A tryptophan on a strand of the target, a CULT domain-containing protein from Percomorphaceae, lay at the heart of this site, with other aromatic rings around it and charged residues in the nearby loops.

Target sequence: LLLCRACGHELAVGTDIHFVPSRLALSSRNDTQVGGRRVNVQLFENPHGHQFEVITFRKADVTQHWPADKHFSWFPGFSWTVATCPRCKTHLWAFQPSNWPDTITKTKFEASEHTFLALITHRLLREDFASSLLMTPKSFTS

The starting design was a helical minibinder of 83 residues: MSEERKIELKRQLLRKLHPFLMGGEELSDEKMQRALVELVRENPGLSDEEIRVMARELFSAFREDDEEEFERFFREVMRRLGQ

Predicted starting complex, target first:
């Protein structure tokens, strides 16, 4: 079980993790375990040189608010938009095929085999961490 | 304002916010307000009501609904625009 780092909201379970490889990733590793499963973690770099480790999901309990945009997408063939934790509004990324209308319903997004979400790993807590965590102040979250 | 125009303005806002969304910096009210000011300056035909619509769209995406907090947020946007 994966939790929002900021508020503890249950975002996903390990079976929701779904690897979407990207040729734009600087690297990928599979030495991370979530609920006993090995998962692929991809490394990306933003235009300012900051690097982020990312896990991709088939689904997560999030909200979407905004039209998708194909510019500067980290996943070729997919447009990105903002998704947020419904409890504390910390953000994640939602992806849909670039050839779809940039405004689709949440129901269509959730029902499709062609959509996915991405999250920076430091914004997640695994459930097996929860009992031993040092809570961070709310400033930005994972 | 047409839905097509609103969607285009939202795309422009997302691009301005991309460094903060990707960069590990907190998305503060000030950063959101600066992005809105830049949007308006780059789109000088926006009316005050259109600016308010865009400010509401952005605020509600990242903050809980609170009309008093939104009004303070929006007033600061308009102050920065010299209104």
């Amino acid at each position: 079980l994966l939790l929002c780092r900021a508020c503890g909201h249950e975002l996903a379970v390990g079976t929701d993790i779904h690897f979407v490889p990207s040729r734009l990733a600087l690297s990928s590793r599979n030495d991370t375990q979530v609920g006993g499963r090995r998962v692929n973690v991809q490394l990306f770099e933003n235009p300012h040189g900051h690097q982020f480790e990312v896990i991709t999901f088939r689904k997560a309990d999030v909200t979407q608010h905004w039209p998708a945009d194909k510019h500067f997408s980290w996943f070729p063939g997919f447009s990105w938009t903002v998704a947020t934790c419904p409890r504390c509004k910390t953000h994640l990324w939602a992806f849909q095929p670039s050839n779809w209308p940039d405004t689709i319903t949440k129901t269509k997004f959730e029902a499709s085999e062609h959509t996915f979400l991405a999250l920076i790993t430091h914004r997640l807590l695994r459930e097996d961490f929860a009992s031993s965590l040092l809570m961070t102040p709310k400033s930005f979250t994972s | 304002m047409s839905e097509e125009r609103k969607i285009e303005l939202k795309r422009q806002l997302l691009r301005k916010l991309h460094p903060f969304l990707m960069g590990g910096e907190e998305l503060s009210d000030e950063k959101m307000q600066r992005a809105l000011v830049e949007l308006v300056r780059e789109n000088p035909g926006l009316s005050d009501e259109e600016i308010r619509v865009m400010a509401r769209e952005l605020f509600s995406a990242f903050r809980e609904d609170d009309e008093e907090e939104f009004e303070r947020f929006f007033r600061e946007v308009m102050r920065r625009l010299g209104q």

All structures and effects on binding below were computed, so they are plausible estimates rather than measurements.

At the start, the binder's helix 1 lay across the target's W66, W80, W74 and W93, while helix 3 met the target's H65, W66, V82 and T84. Each mutant was made from the best design so far, called the parent.

## Mutant 1

Changing R to Q at position 15 and F to E at position 62 was predicted to make the binder less potent than the parent. In the parent, R15 had formed a salt bridge with target D69 and a hydrogen bond with target H71, while F62 had rested on target V82 and T84. The mutant could not be placed reliably. Losing the charge pair or bringing a carboxylate to a largely nonpolar patch could each have hurt.

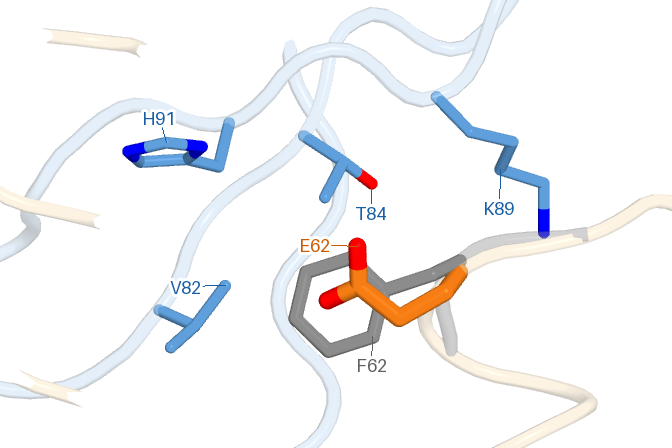
F to E at position 62, overlaid on the parent's pose, with the old side chain gray, the new one orange and target V82, T84, K89 and H91 blue. Only one of the repeated predictions is pictured each time, with dashes for its possible hydrogen bonds; the text follows the consensus of the predictions, so the two can differ.

## Mutant 2

With K to F at position 10 and L to T at position 21, the modelled complex weakened. Both lay in helix 1, where K10 had leaned on target W66 and P67, and L21 on target H91. No dependable pose emerged, though the smaller, more polar threonine may have covered the target less well than leucine.

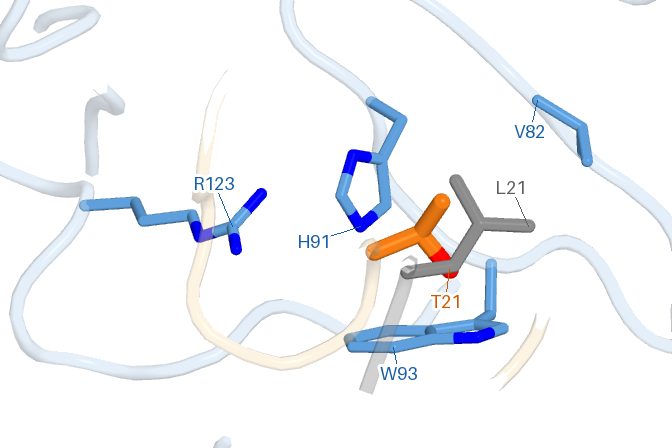
L to T at position 21, overlaid on the parent's pose, near target V82, H91, W93 and R123.

## Mutant 3

The modelled complex suggested that H to R at position 18 and M to A at position 22 tightened binding greatly. Binder H18 had touched only target W80. Arginine kept that contact, lay against target H71 and F72, hydrogen-bonded to H71 and formed a salt bridge with target D69. Its long stem and charged tip seemed suited to aromatic rings bordered by an acid.

A turn along helix 1, A22 met target F72 and W80, where methionine had reached W74 and W93. Binder P19 also gained target F72, perhaps because the smaller residue let the helix settle closer. Both changes were carried forward.

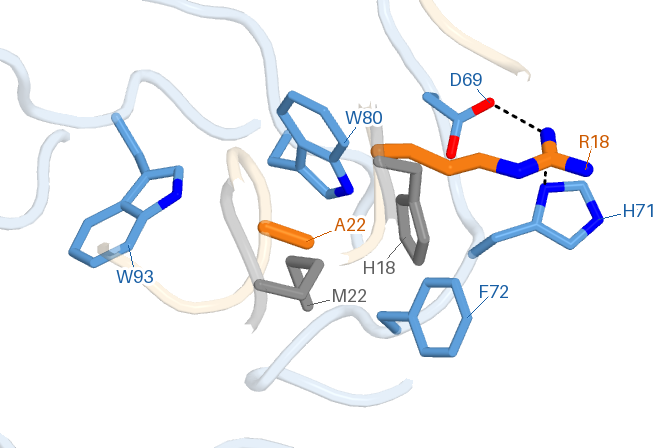
M to A at position 22 and H to R at position 18, with the old binder overlaid on the new pose, near target D69, H71, F72, W80 and W93.

## Mutant 4

Changing K to Y at position 10 and F to Y at position 62 left a binder predicted to be far less potent. The parent's K10 had contacted target W66 and P67, and its F62 target V82, but the mutant had no trustworthy placement. As in mutant 2, a ring at position 10 accompanied a loss, hinting that flexible lysine fitted better.

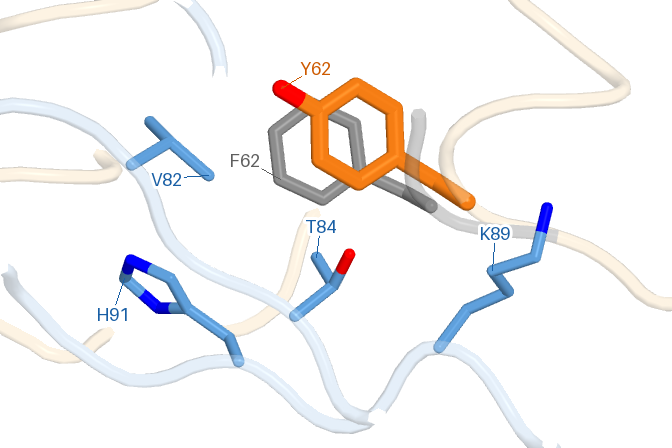
F to Y at position 62, near target V82, T84, K89 and H91.

## Mutant 5

Owing to K to Q at position 31 and A to I at position 61, the predicted complex strengthened. Position 31, in helix 2, had no lasting target contact before or after. Position 61, in helix 3, rested on target H65 in both designs, and isoleucine plausibly covered more of that ring, although its effect was not isolated. This mutant became the parent.

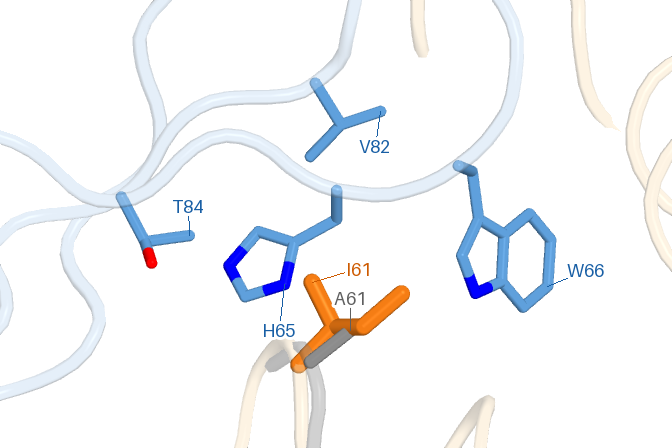
A to I at position 61, near target H65, W66, V82 and T84.

## Mutant 6

Modelling indicated that R to H at position 18 and A to M at position 22 loosened binding sharply. In this reversal of mutant 3, histidine still touched target F72 and W80 and bonded to the F72 backbone, but gave up D69 and H71. Methionine returned to target W74 and W93, and binder P19 left F72. Binder R15 picked up the salt bridge to D69, apparently without making up the difference.

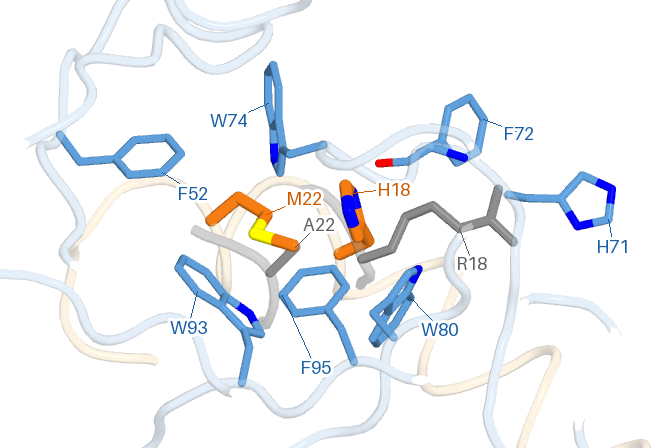
A to M at position 22 and R to H at position 18, with the old binder overlaid on the new pose, near target H71, F72, W74, W80 and W93.

## Mutant 7

Changing L to V at position 13 and L to E at position 21 was expected to make the binder much less potent. L13 had made no persistent contact in this parent, whereas L21 had nestled against target W80, V82 and H91. The mutant's pose was unresolved, but the cost of burying a charge there seemed the likelier cause.

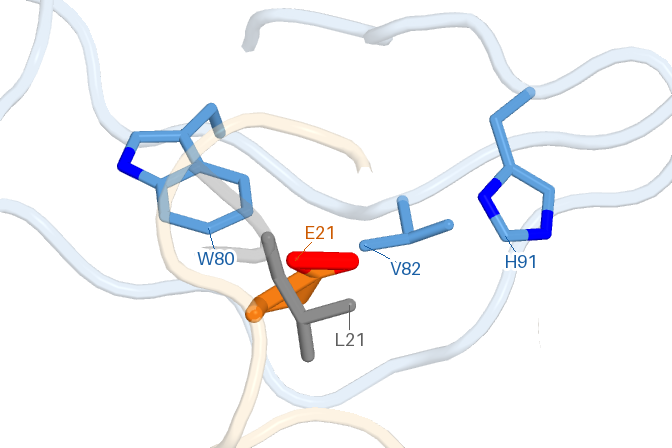
L to E at position 21, near target W80, V82 and H91.

## Mutant 8

With L to F at position 21 and F to Y at position 62, the computed complex grew stronger. F21 kept leucine's contacts with target W80 and V82 and reached W66, while its backbone bonded to target H91 as well as W93. Y62 traded target V82 for T84 and H91, hydrogen-bonding to the histidine. Binder P19 also gained target P47, and binder E26 bonded to the H91 backbone.

The rings may have worked together, with tyrosine covering the histidine that leucine had previously touched. Both were carried forward.

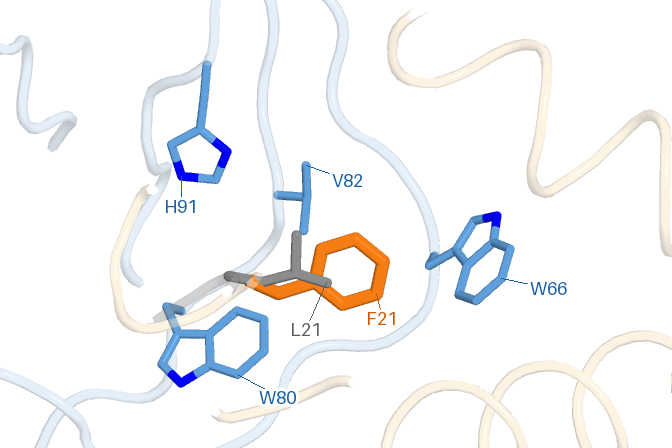
L to F at position 21, near target W66, W80, V82 and H91.

## Mutant 9

The model suggested that A to P at position 22 and Y to F at position 62 loosened binding considerably. Proline touched target W74, W80 and W93, but lost alanine's contact with F72 and its backbone hydrogen bond to W93. F62 stayed against target H91 without bonding to it. Proline lacks an amide hydrogen and can distort a helix, which may have compounded the loss of the hydroxyl.

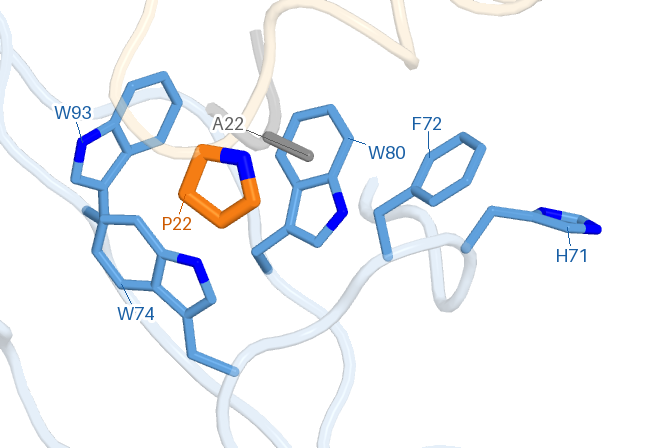
A to P at position 22, near target H71, F72, W74, W80 and W93.

## Mutant 10

Changing R to W at position 18 and E to D at position 64 greatly reduced predicted potency. Tryptophan spread over target P47, F72, W74, W80 and W93 but abandoned arginine's polar links to D69 and H71. In a binder loop, D64 formed a salt bridge with target K89, which glutamate had only grazed. Broader aromatic contact apparently could not replace what arginine had supplied.

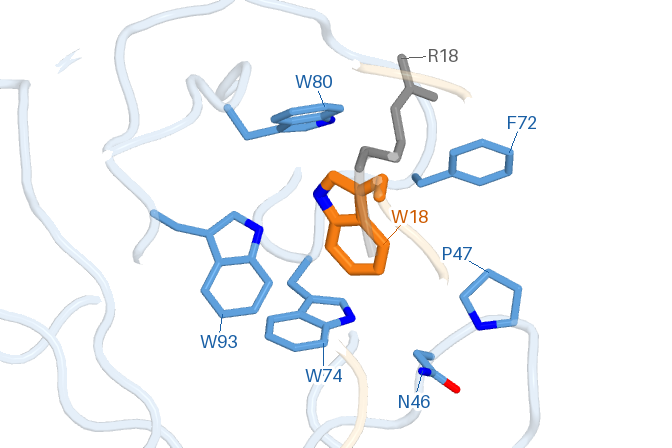
R to W at position 18, with the old binder overlaid on the new pose, near target P47, F72, W74, W80 and W93.

## Mutant 11

Owing to G to F at position 24 and E to A at position 57, the modelled complex weakened markedly. Both original residues had only skimmed the target. F24 now lay against target F52, H91, L92, W93 and I120, and A57 against W66. However, backbone bonds from binder F21 to target H91 and from binder A22 to target W93 disappeared, suggesting that a bulkier loop had displaced the end of helix 1.

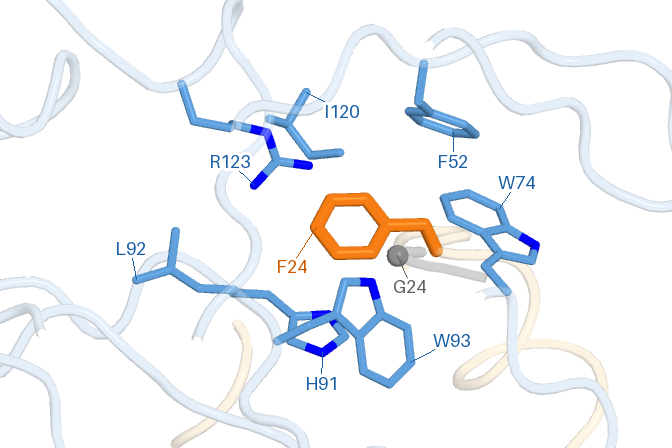
G to F at position 24, near target F52, H91, L92, W93 and I120.

## Mutant 12

Modelling suggested that G to K at position 23 and E to Q at position 57 made binding far looser. The backbone of binder G23 had bonded to target N46, while E57 had merely brushed target W66. No reliable pose was found. Glycine may have allowed a turn at the end of helix 1 that lysine could not easily adopt.

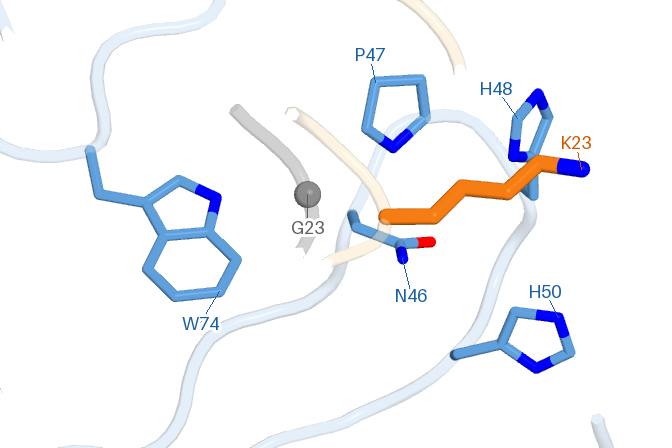
G to K at position 23, overlaid on the parent's pose, near target N46, P47, H48, H50 and W74.

## Mutant 13

Changing L to V at position 58 and Y to W at position 62 was predicted to render the binder far less potent. In helix 3, L58 had covered target W66, and Y62 target T84 and H91. The mutant's placement was uncertain. Valine may have been too short, or tryptophan too large to reproduce tyrosine's fit.

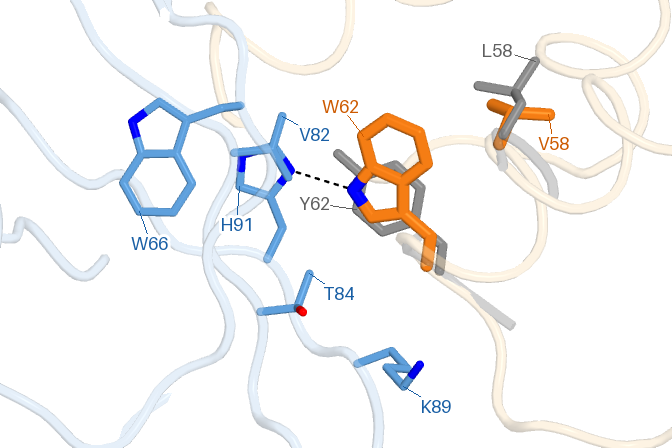
Y to W at position 62 and L to V at position 58, near target W66, V82, T84, K89 and H91.

## Mutant 14

With E to D at position 57 and Y to F at position 62, the predicted complex weakened. Either acid at position 57 scarcely reached target W66. F62 sat on target V82, T84 and H91, but tyrosine's hydrogen bond to H91 was gone, as was the bond from binder E26 to that residue's backbone. This was the clearest hint that the hydroxyl mattered, though it was not removed alone.

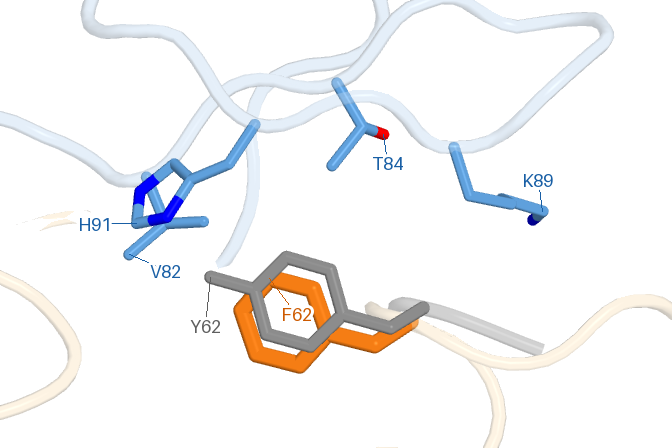
Y to F at position 62, near target V82, T84, K89 and H91.

## Mutant 15

The modelled complex indicated that R to K at position 11 and L to F at position 58 loosened binding greatly. Lysine preserved arginine's contact with target P67 and its salt bridge to target D102. F58 no longer held target W66 as leucine had, and binder R18 slipped off target W80. A poorly fitting ring at position 58 was therefore the more plausible cause.

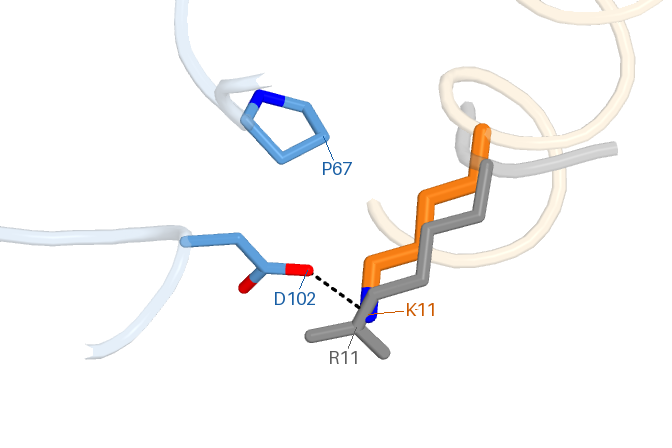
R to K at position 11, near target P67 and D102.

## Mutant 16

Changing G to D at position 24 and E to Q at position 64 sharply lowered expected potency. Both loop positions had been marginal contacts. D24 found no stable partner, while Q64 bonded to the backbone of target R87. Binder P19 lost target P47 and F72, and binder F20 lost target H48. As in mutant 11, replacing this glycine may have unsettled the neighbouring helix.

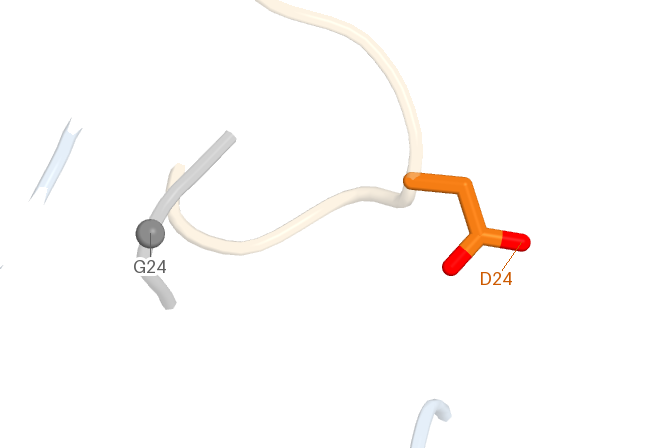
G to D at position 24, with the old binder overlaid on the new pose and no target residue close enough to draw.

## Mutant 17

Owing to R to H at position 18 and F to E at position 20, the computed complex became much weaker. Of arginine's partners, histidine retained only target W80, and E20 lost phenylalanine's contact with target H48. Binder L13 and F21 also left target W66, and binder L14 left W80, so the disturbance seemed to spread along helix 1.

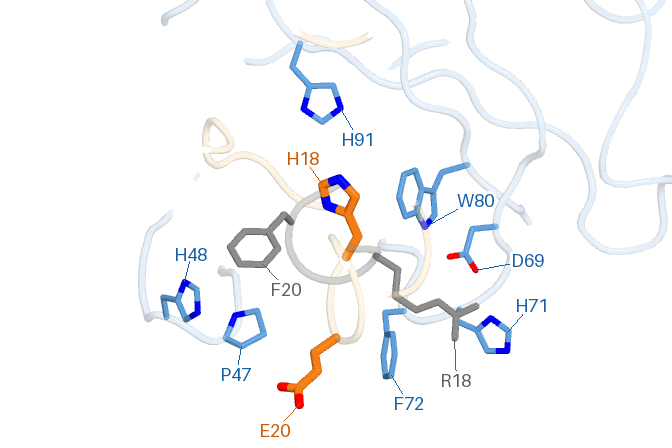
R to H at position 18 and F to E at position 20, near target H48, D69, H71, F72 and W80.

## What the target wanted

The best design was mutant 8, predicted to bind far better than the start. It carried the new residues R18, F21, A22, Q31, I61 and Y62.

Final sequence: MSEERKIELKRQLLRKLRPFFAGGEELSDEQMQRALVELVRENPGLSDEEIRVMARELFSIYREDDEEEFERFFREVMRRLGQ

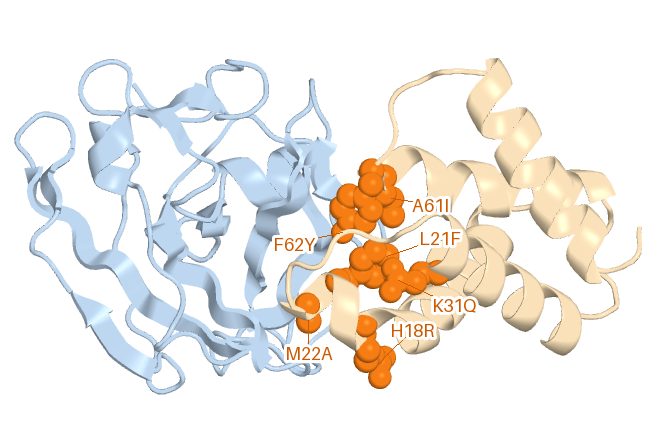
The whole final complex, with the target pale blue, the binder pale orange and the side chains that differ from the start as orange spheres.

Because changes came in pairs, preferences at single positions remained inferences. The predictions most strongly favored arginine at binder position 18, spanning target D69, H71, F72 and W80, together with a small alanine at 22. They also favored phenylalanine at 21, against target W66, W80 and V82, paired with tyrosine at 62, bonded to target H91.

Around that core, the favored binder had aliphatic L58 and I61 over the target's H65 and W66 patch, flexible K10 beside target W66 and P67, a positive charge at 11 for target D102, and F20 on target H48. Glycines at binder positions 23 and 24 seemed to keep the end of helix 1 seated.

The predictions disfavored mutants with acids at binder positions 20, 21, 24 or 62, rings at 10, 18, 24 or 58, methionine or proline at 22, lysine at 23, or tryptophan at 62. Added contact did not pay when it came at the expense of the arginine's polar links or the backbone hydrogen bonds to target H91 and W93.